User: What surface does this minibinder cover on its target, a DUF2057 domain-containing protein from Ferrimonas?

Target sequence: MKALLLIAATTLSLSLSAETLHLGDNVRVIAINGKPVPAYVDTITLTKGPQQITVRYDVLFEADADSHAFIRSELHQLQFEAKGSGDYYLNAPTPLTAKEGKMLANQPQFTLQDQSRQSVNHSLKSHTELFNQMQPAGNQF

Starting binder: MISKEDARFLILSFAEEIGYLDEVLEAGDIIERVAALASAVKEKLKKRGSDSEYGRRMLAMLERFKKALEEQ

Backbone model:
């Protein structure tokens, strides 16, 4: 029994490897764990463990052939734990109309999936949400 | 207490709001650049009218983040 448990624990320790985060079309990652990410990147190498991702919803919406507008959210902090899936997929919905795009930019709906395309638990905080949490406690009278 | 992770995020968000994000990202180490970032934000807010309540709150929060990152 002890030898079997040791073998199992050792095997799990040896399975640690680099993880890959795949970015969808409507997702712009600004930084991961405080390290900047270039705008042209569509994959990012992660290490196993806690991740802090600075991300925004970023959609190029074309009104006609010669005009376009960016529809962008404020920055959000996305947090999750990379548990050795190998691949993670971060996506956001493509809007059908400019109105839908603006609604999504006001409340982004990021999805995070693992290698098996199963939903991965994560938290999401907007700039406004976190900034408001930092308000002085003196306003609590 | 603000965490270092939350402070880094908010510094990036303030830089983005004032059109300074590319400069901050090119610096590479946000924590070591905090004082320079706060100074740059102050200069840009002068151009936007530094008397706004939102601008004053932003500047106060940047000073608070600087202290938190420097004190560990």
């Amino acid at each position: 029994m002890k030898a079997l448990l040791l073998i199992a624990a050792t095997t799990l320790s040896l399975s640690l490897s680099a993880e890959t985060l795949h970015l969808g079309d409507n997702v712009r990652v600004i930084a991961i764990n405080g390290k900047p990410v270039p705008a042209y990147v569509d994959t990012i190498t992660l290490t196993k463990g806690p991740q802090q991702i600075t991300v925004r919803y970023d959609v190029l919406f074309e009104a006609d052939a010669d005009s376009h507008a960016f529809i962008r959210s404020e920055l959000h902090q996305l947090q999750f734990e990379a548990k050795g899936s190998g691949d993670y997929y971060l996506n956001a919905p493509t809007p059908l109309t400019a109105k839908e795009g603006k609604m999504l930019a006001n409340q982004p709906q990021f999805t995070l999936q693992d290698q098996s395309r199963q939903s991965v638990n994560h938290s999401l905080k907007s700039h406004t949400e976190l900034f408001n949490q930092m308000q002085p406690a003196g306003n609590q009278f | 207490m603000i965490s270092k992770e939350d402070a880094r995020f908010l510094i990036l968000s303030f830089a983005e709001e004032i059109g300074y994000l590319d400069e901050v990202l090119e610096a590479g180490d946000i924590i070591e650049r905090v004082a320079a970032l706060a100074s740059a934000v102050k200069e840009k807010l002068k151009k936007r009218g530094s008397d706004s309540e939102y601008g004053r709150r932003m500047l106060a929060m940047l000073e608070r983040f600087k202290k938190a990152l420097e004190e560990q």

Reply: It covers a set of strands and a neighbouring helix. The binder's first helix lies across target T54, R56, L75, H127 and L130, its second reaches target I30 and P36, and its fourth meets target F131 and M134. All structures and effects on binding here are computed, not measured.

User: What does E to R at position 17 of the binder do?

Reply: E17, in the first helix, only grazes target H127. With arginine, the design is a better predicted binder. R17 forms a salt bridge with target E74 and rests against target H127, with a hydrogen bond to it. Replacing a negative charge near a target carboxylate probably helps, and the substitution is carried forward.

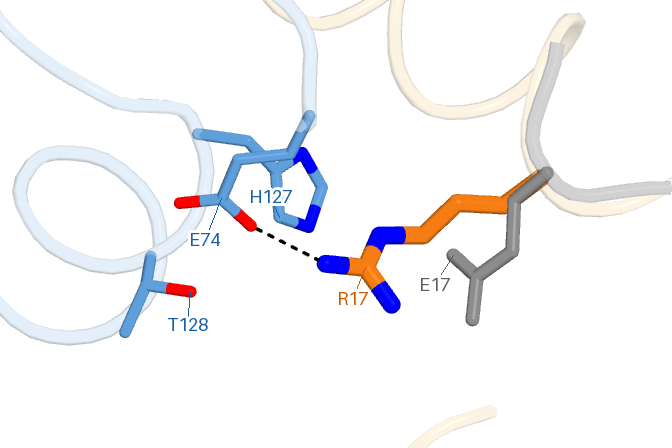
E to R at position 17, with the old side chain gray, the new one orange, and target E74, H127 and T128 blue. Throughout, dashed lines are the polar contacts of just the one model drawn; only those that persist from model to model count as bonds in the text.

User: What about R to A at position 8 with M to L at position 61?

Reply: R8 has no lasting target contact, while M61, in the fourth helix, lies against target F131 and M134. The modelled interaction gets stronger, and both substitutions stay. A8 makes no steady contact either, L61 keeps the same partners, and binder L10 now reaches target F131. The less flexible leucine may suit this hydrophobic patch, though neither substitution is tested alone.

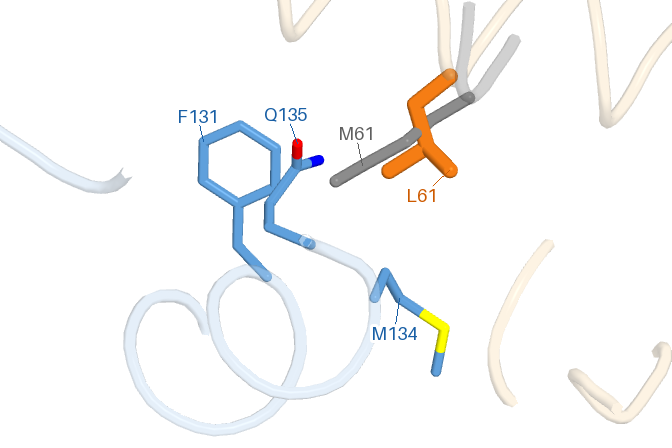
M to L at position 61, beside target F131, M134 and Q135.

User: And L to I at position 12 with F to I at position 14?

Reply: L12 brushes target A31, T54 and L75, and F14 sits against target H127 and F131. This design is expected to be a stronger binder and becomes the best design so far. I12 still touches lightly, now also at target I30, and I14 keeps only target F131. The new shapes may help the first helix settle, but the contacts offer no clear explanation.

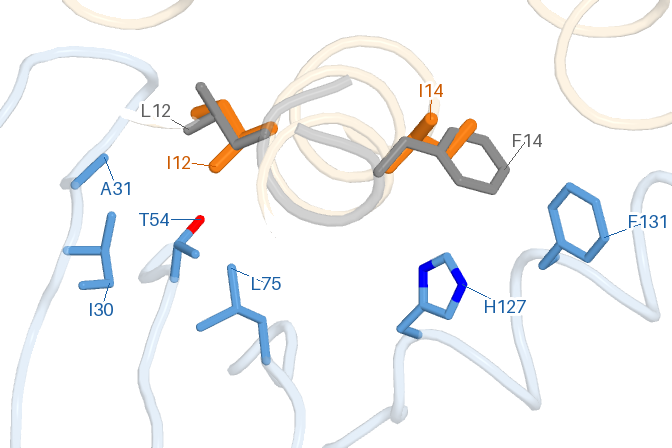
L to I at position 12 and F to I at position 14, near target T54, L75, H127 and F131.

User: What happens with R to A at position 33?

Reply: R33 reaches from the third helix to hydrogen bond with the backbone of target G34. Alanine gives a poorer predicted binder, so arginine stays. A33 has no regular partner on the target, which suggests that the long side chain's reach is useful at this edge.

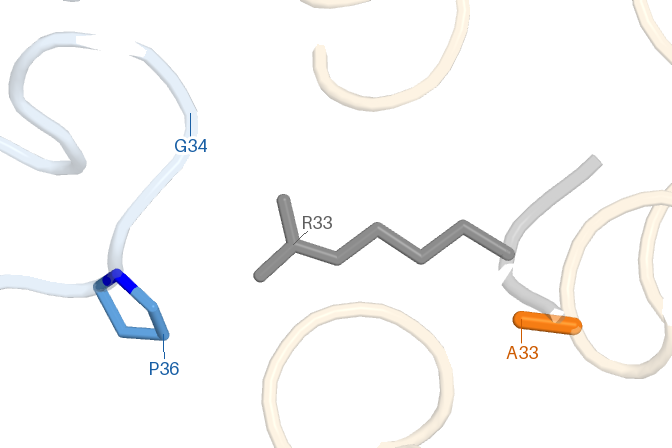
R to A at position 33, near target G34 and P36.

User: How about F to Q at position 9 with Y to F at position 54?

Reply: F9 nestles among target T54, L75, H76, Q77, H127 and L130. Binder Y54 hydrogen bonds to target H127 and touches target F131 and F141. The modelled interaction gets far weaker, and the pair is dropped. The binder cannot be placed reliably. Losing a central aromatic ring is a plausible cause, but losing the tyrosine hydroxyl may also matter.

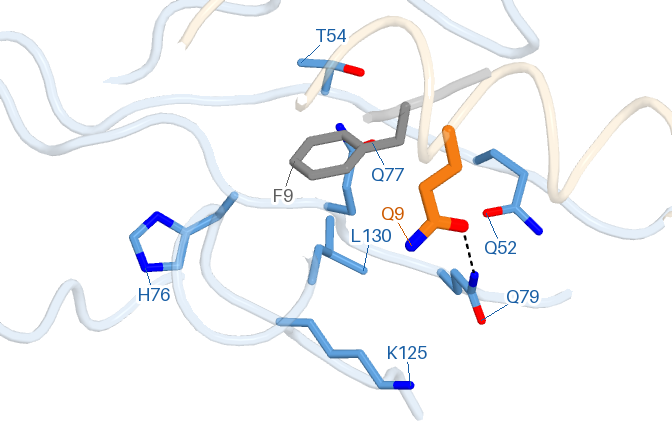
F to Q at position 9, among target T54, H76, Q77 and L130.

User: What comes of E to A at position 5 with D to N at position 6?

Reply: E5 has a backbone hydrogen bond with target Q52, while D6 hydrogen bonds to target Q77 and touches target M134. Predicted binding is about level with the best design so far, which stands. A5 touches target Q52 and has a backbone hydrogen bond with target Q77, and N6 lies against target L130 and M134. Neither negative charge seems essential. Binder R33 also loses its bond to target G34, so that bond alone may not explain the arginine's value.

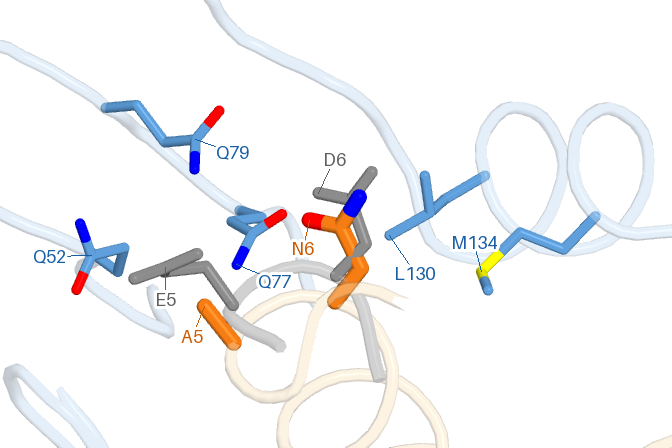
E to A at position 5 and D to N at position 6, near target Q52, Q77, L130 and M134.

User: What does E to K at position 16 do?

Reply: E16, in the first helix, forms a salt bridge with target R56 and leans on target L75. The lysine design is expected to be a far weaker binder and is set aside. Its placement on the target is uncertain. Most likely, reversing the charge turns an attraction to target R56 into repulsion.

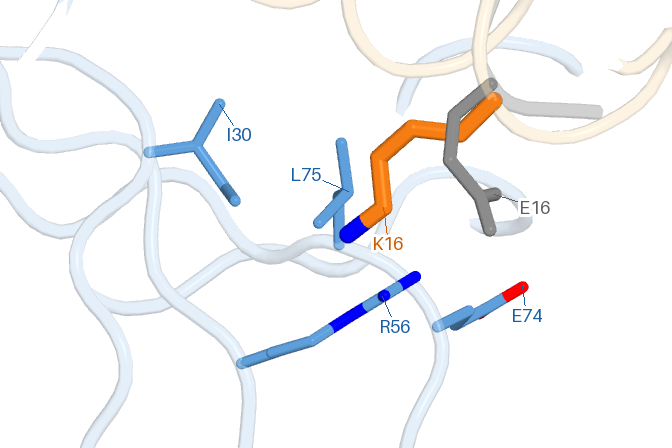
E to K at position 16, laid onto the earlier design's pose, near target I30, R56, E74 and L75.

User: And E to A at position 5 paired with L to A at position 37?

Reply: E5 has its backbone bond with target Q52, and L37, in the third helix, has no regular target partner. The modelled interaction hardly changes, and neither substitution is kept. A5 rests against target Q52 and A37 stays out of the interface, so both original side chains probably contribute little.

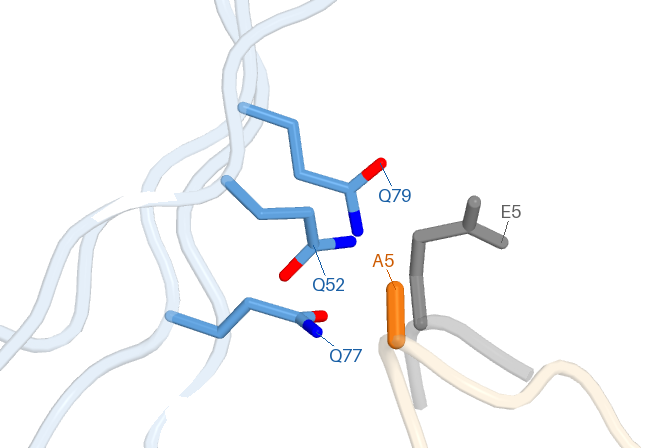
E to A at position 5, near target Q52, Q77 and Q79.

User: What about E to T at position 5 with I to Y at position 14?

Reply: E5 bonds to target Q52 as before, and I14 touches target F131. Predicted binding is much the same, so the best design so far stands. T5 keeps the backbone bond, while Y14 lies against target H127 instead of F131. A large ring seems tolerable here, at least in this pairing.

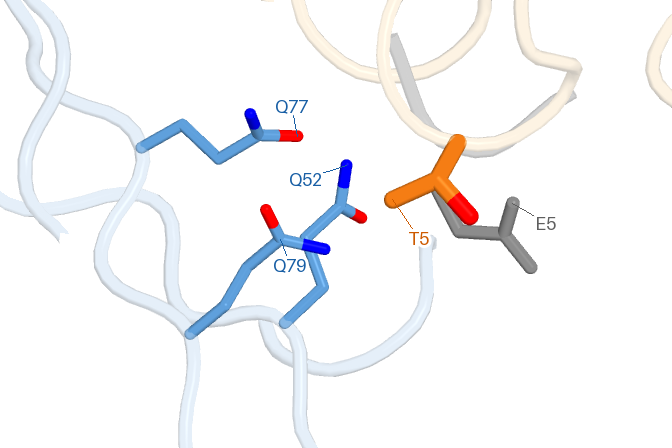
E to T at position 5, near target Q52, Q77 and Q79.

User: How does M to H at position 58 fare?

Reply: M58, in the fourth helix, rests on target F131. The design is neither a better nor a poorer predicted binder, and methionine stays. H58 keeps that contact and adds a hydrogen bond to target H127, but binder L10 and I14 lose touch with target F131. The gain and losses may cancel.

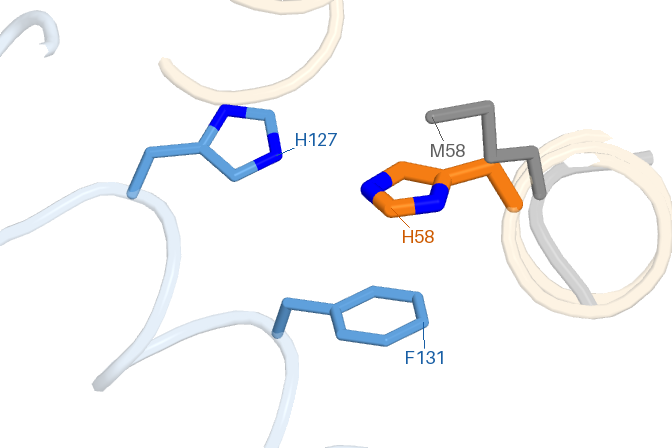
M to H at position 58, beside target H127 and F131.

User: And D to N at position 6 with L to M at position 25?

Reply: D6 meets target Q77 and M134, and L25, in the second helix, touches target P36. The modelled interaction holds about steady, and neither is adopted. N6 trades the bond to target Q77 for contact with target L130, and M25 still covers target P36. Either hydrophobic side chain appears adequate against the proline.

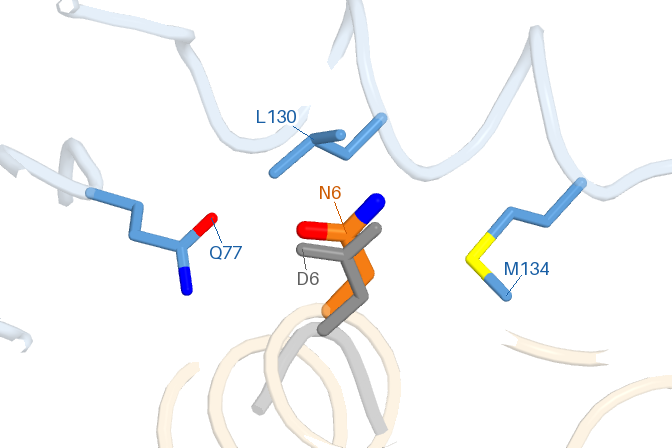
D to N at position 6, near target Q77, L130 and M134.

User: What happens with E to M at position 53 and R to L at position 64?

Reply: Both sit in the fourth helix, where E53 grazes target F141 and R64 hydrogen bonds to the backbone of target M134. The result is a poorer predicted binder and is not kept. M53 finds no lasting partner, and L64 touches target P136. Leucine's side chain cannot donate the hydrogen bond, which may explain the decline, although position 53 could contribute.

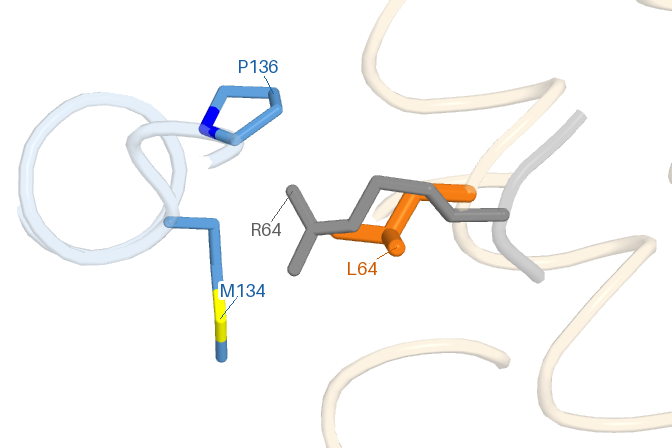
R to L at position 64, near target M134 and P136.

User: What about E to Q at position 5 with R to Q at position 57?

Reply: E5 has its bond with target Q52, and R57 stretches along target F131, Q135, N139 and F141. This design is expected to bind about equally well, so nothing is carried forward. Q5 has backbone bonds with target Q52 and Q77, and Q57 keeps only target F131 and Q135. The arginine's more distant loop contacts seem dispensable.

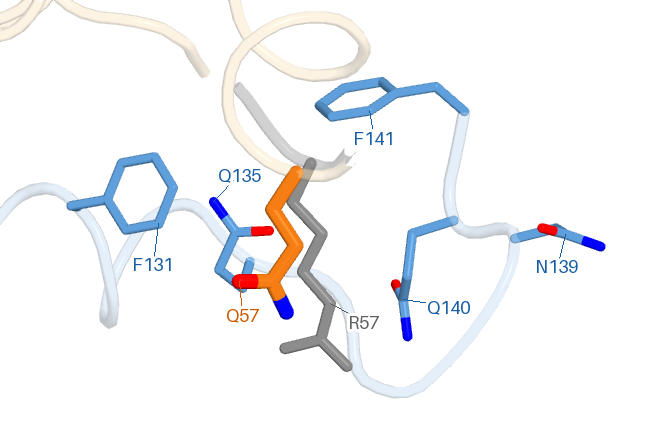
R to Q at position 57, near target F131, Q135, N139 and F141.

User: And S to A at position 13 with E to Q at position 16?

Reply: S13 lies against target L75 and H127, hydrogen bonding to the histidine, and E16 pairs with target R56. The modelled interaction gets far weaker, and both originals stay. A13 keeps the packing without the bond, while Q16 hydrogen bonds to target R56 and the backbone of target S73. Neutral bonds probably cannot replace the salt bridge, in line with the lysine result, but the missing serine hydroxyl may share the blame.

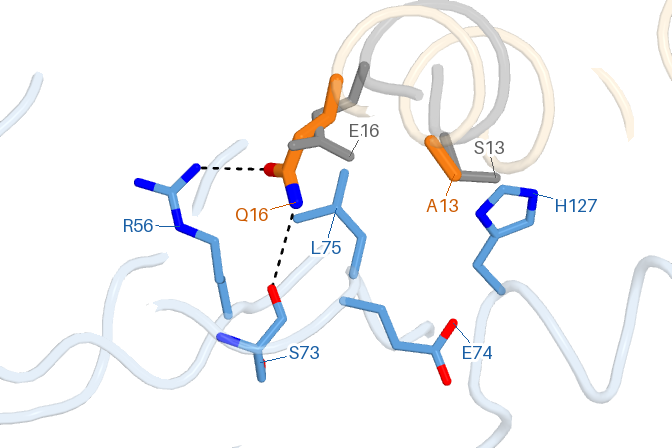
S to A at position 13 and E to Q at position 16, near target R56, S73, L75 and H127.

User: What comes of I to R at position 12 with E to K at position 53?

Reply: I12 lightly brushes target I30, A31, T54 and L75, and E53 just reaches target F141. This is a far poorer predicted binder and is discarded. No dependable binding arrangement emerges. A long, charged arginine may fit badly against that largely nonpolar surface, though its effect cannot be separated from the charge reversal at position 53.

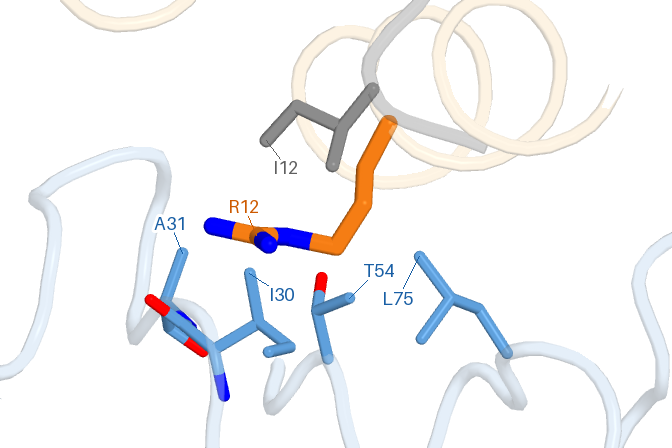
I to R at position 12, laid onto the earlier design's pose, near target I30, A31, T54 and L75.

User: How about R to Q at position 17 with Y to V at position 20?

Reply: R17 forms its salt bridge with target E74 and touches target H127, while Y20, in the second helix, has no consistent partner. Predicted binding barely moves, and the best design so far stands. Q17 hydrogen bonds to target H127, and V20 stays clear. The earlier gain at position 17 may therefore owe more to removing glutamate or engaging the histidine than to the salt bridge.

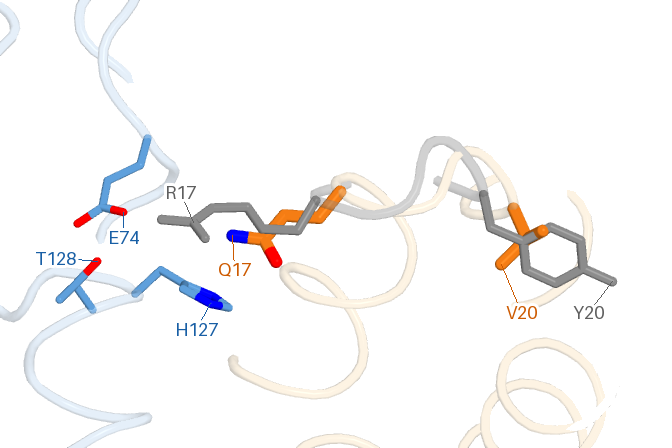
R to Q at position 17 and Y to V at position 20, with target E74, H127 and T128.

User: What does I to L at position 14 do?

Reply: I14 rests against target F131. With leucine, the design is expected to be a weaker binder, so isoleucine stays. L14 touches target H127 instead. Tyrosine makes the same switch without an evident cost in its pairing, so the contacts alone do not explain this result.

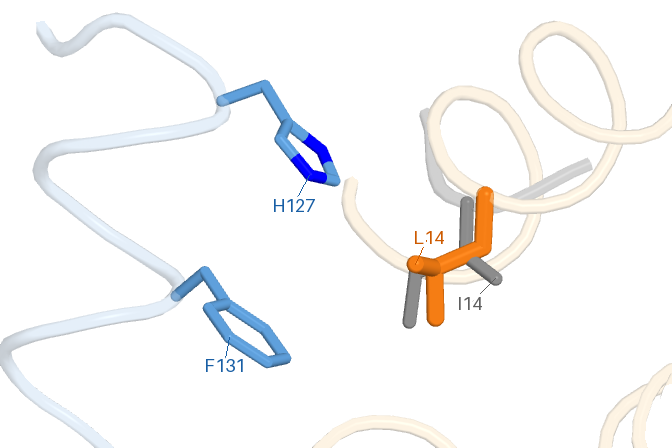
I to L at position 14, beside target H127 and F131.

User: Which design is best overall, and what does this target want from a binder?

Reply: The best carries R to A at position 8, L to I at position 12, F to I at position 14, E to R at position 17 and M to L at position 61. It is a far better predicted binder than the starting design, with a confidently modelled interface.

Final binder: MISKEDAAFLIISIAERIGYLDEVLEAGDIIERVAALASAVKEKLKKRGSDSEYGRRMLALLERFKKALEEQ

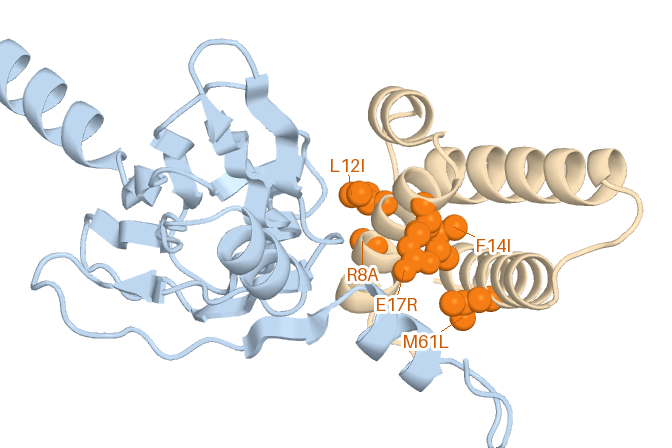
The whole final complex, with the target pale blue, the binder pale orange and the side chains that differ from the start as orange spheres.

The predictions favor a hydrophobic centre, with binder F9 between the target's strands and helix, and binder L10, I14, Y54 and L61 around target F131. Isoleucine does better than leucine at position 14. Around that centre, they favor glutamate at position 16 facing target R56, arginine or glutamine at position 17 beside target H127, and arginine at position 33. The hydrogen-bonding side chains of binder S13, Y54 and R64 also look worth keeping, though that evidence comes from paired substitutions. Positions 5, 6, 25, 57 and 58 tolerate the changes tried.

The predictions argue against a positive charge at position 16 and alanine at position 33 and, less certainly, against a neutral residue at 16, a polar one at 9 or a charged one at 12.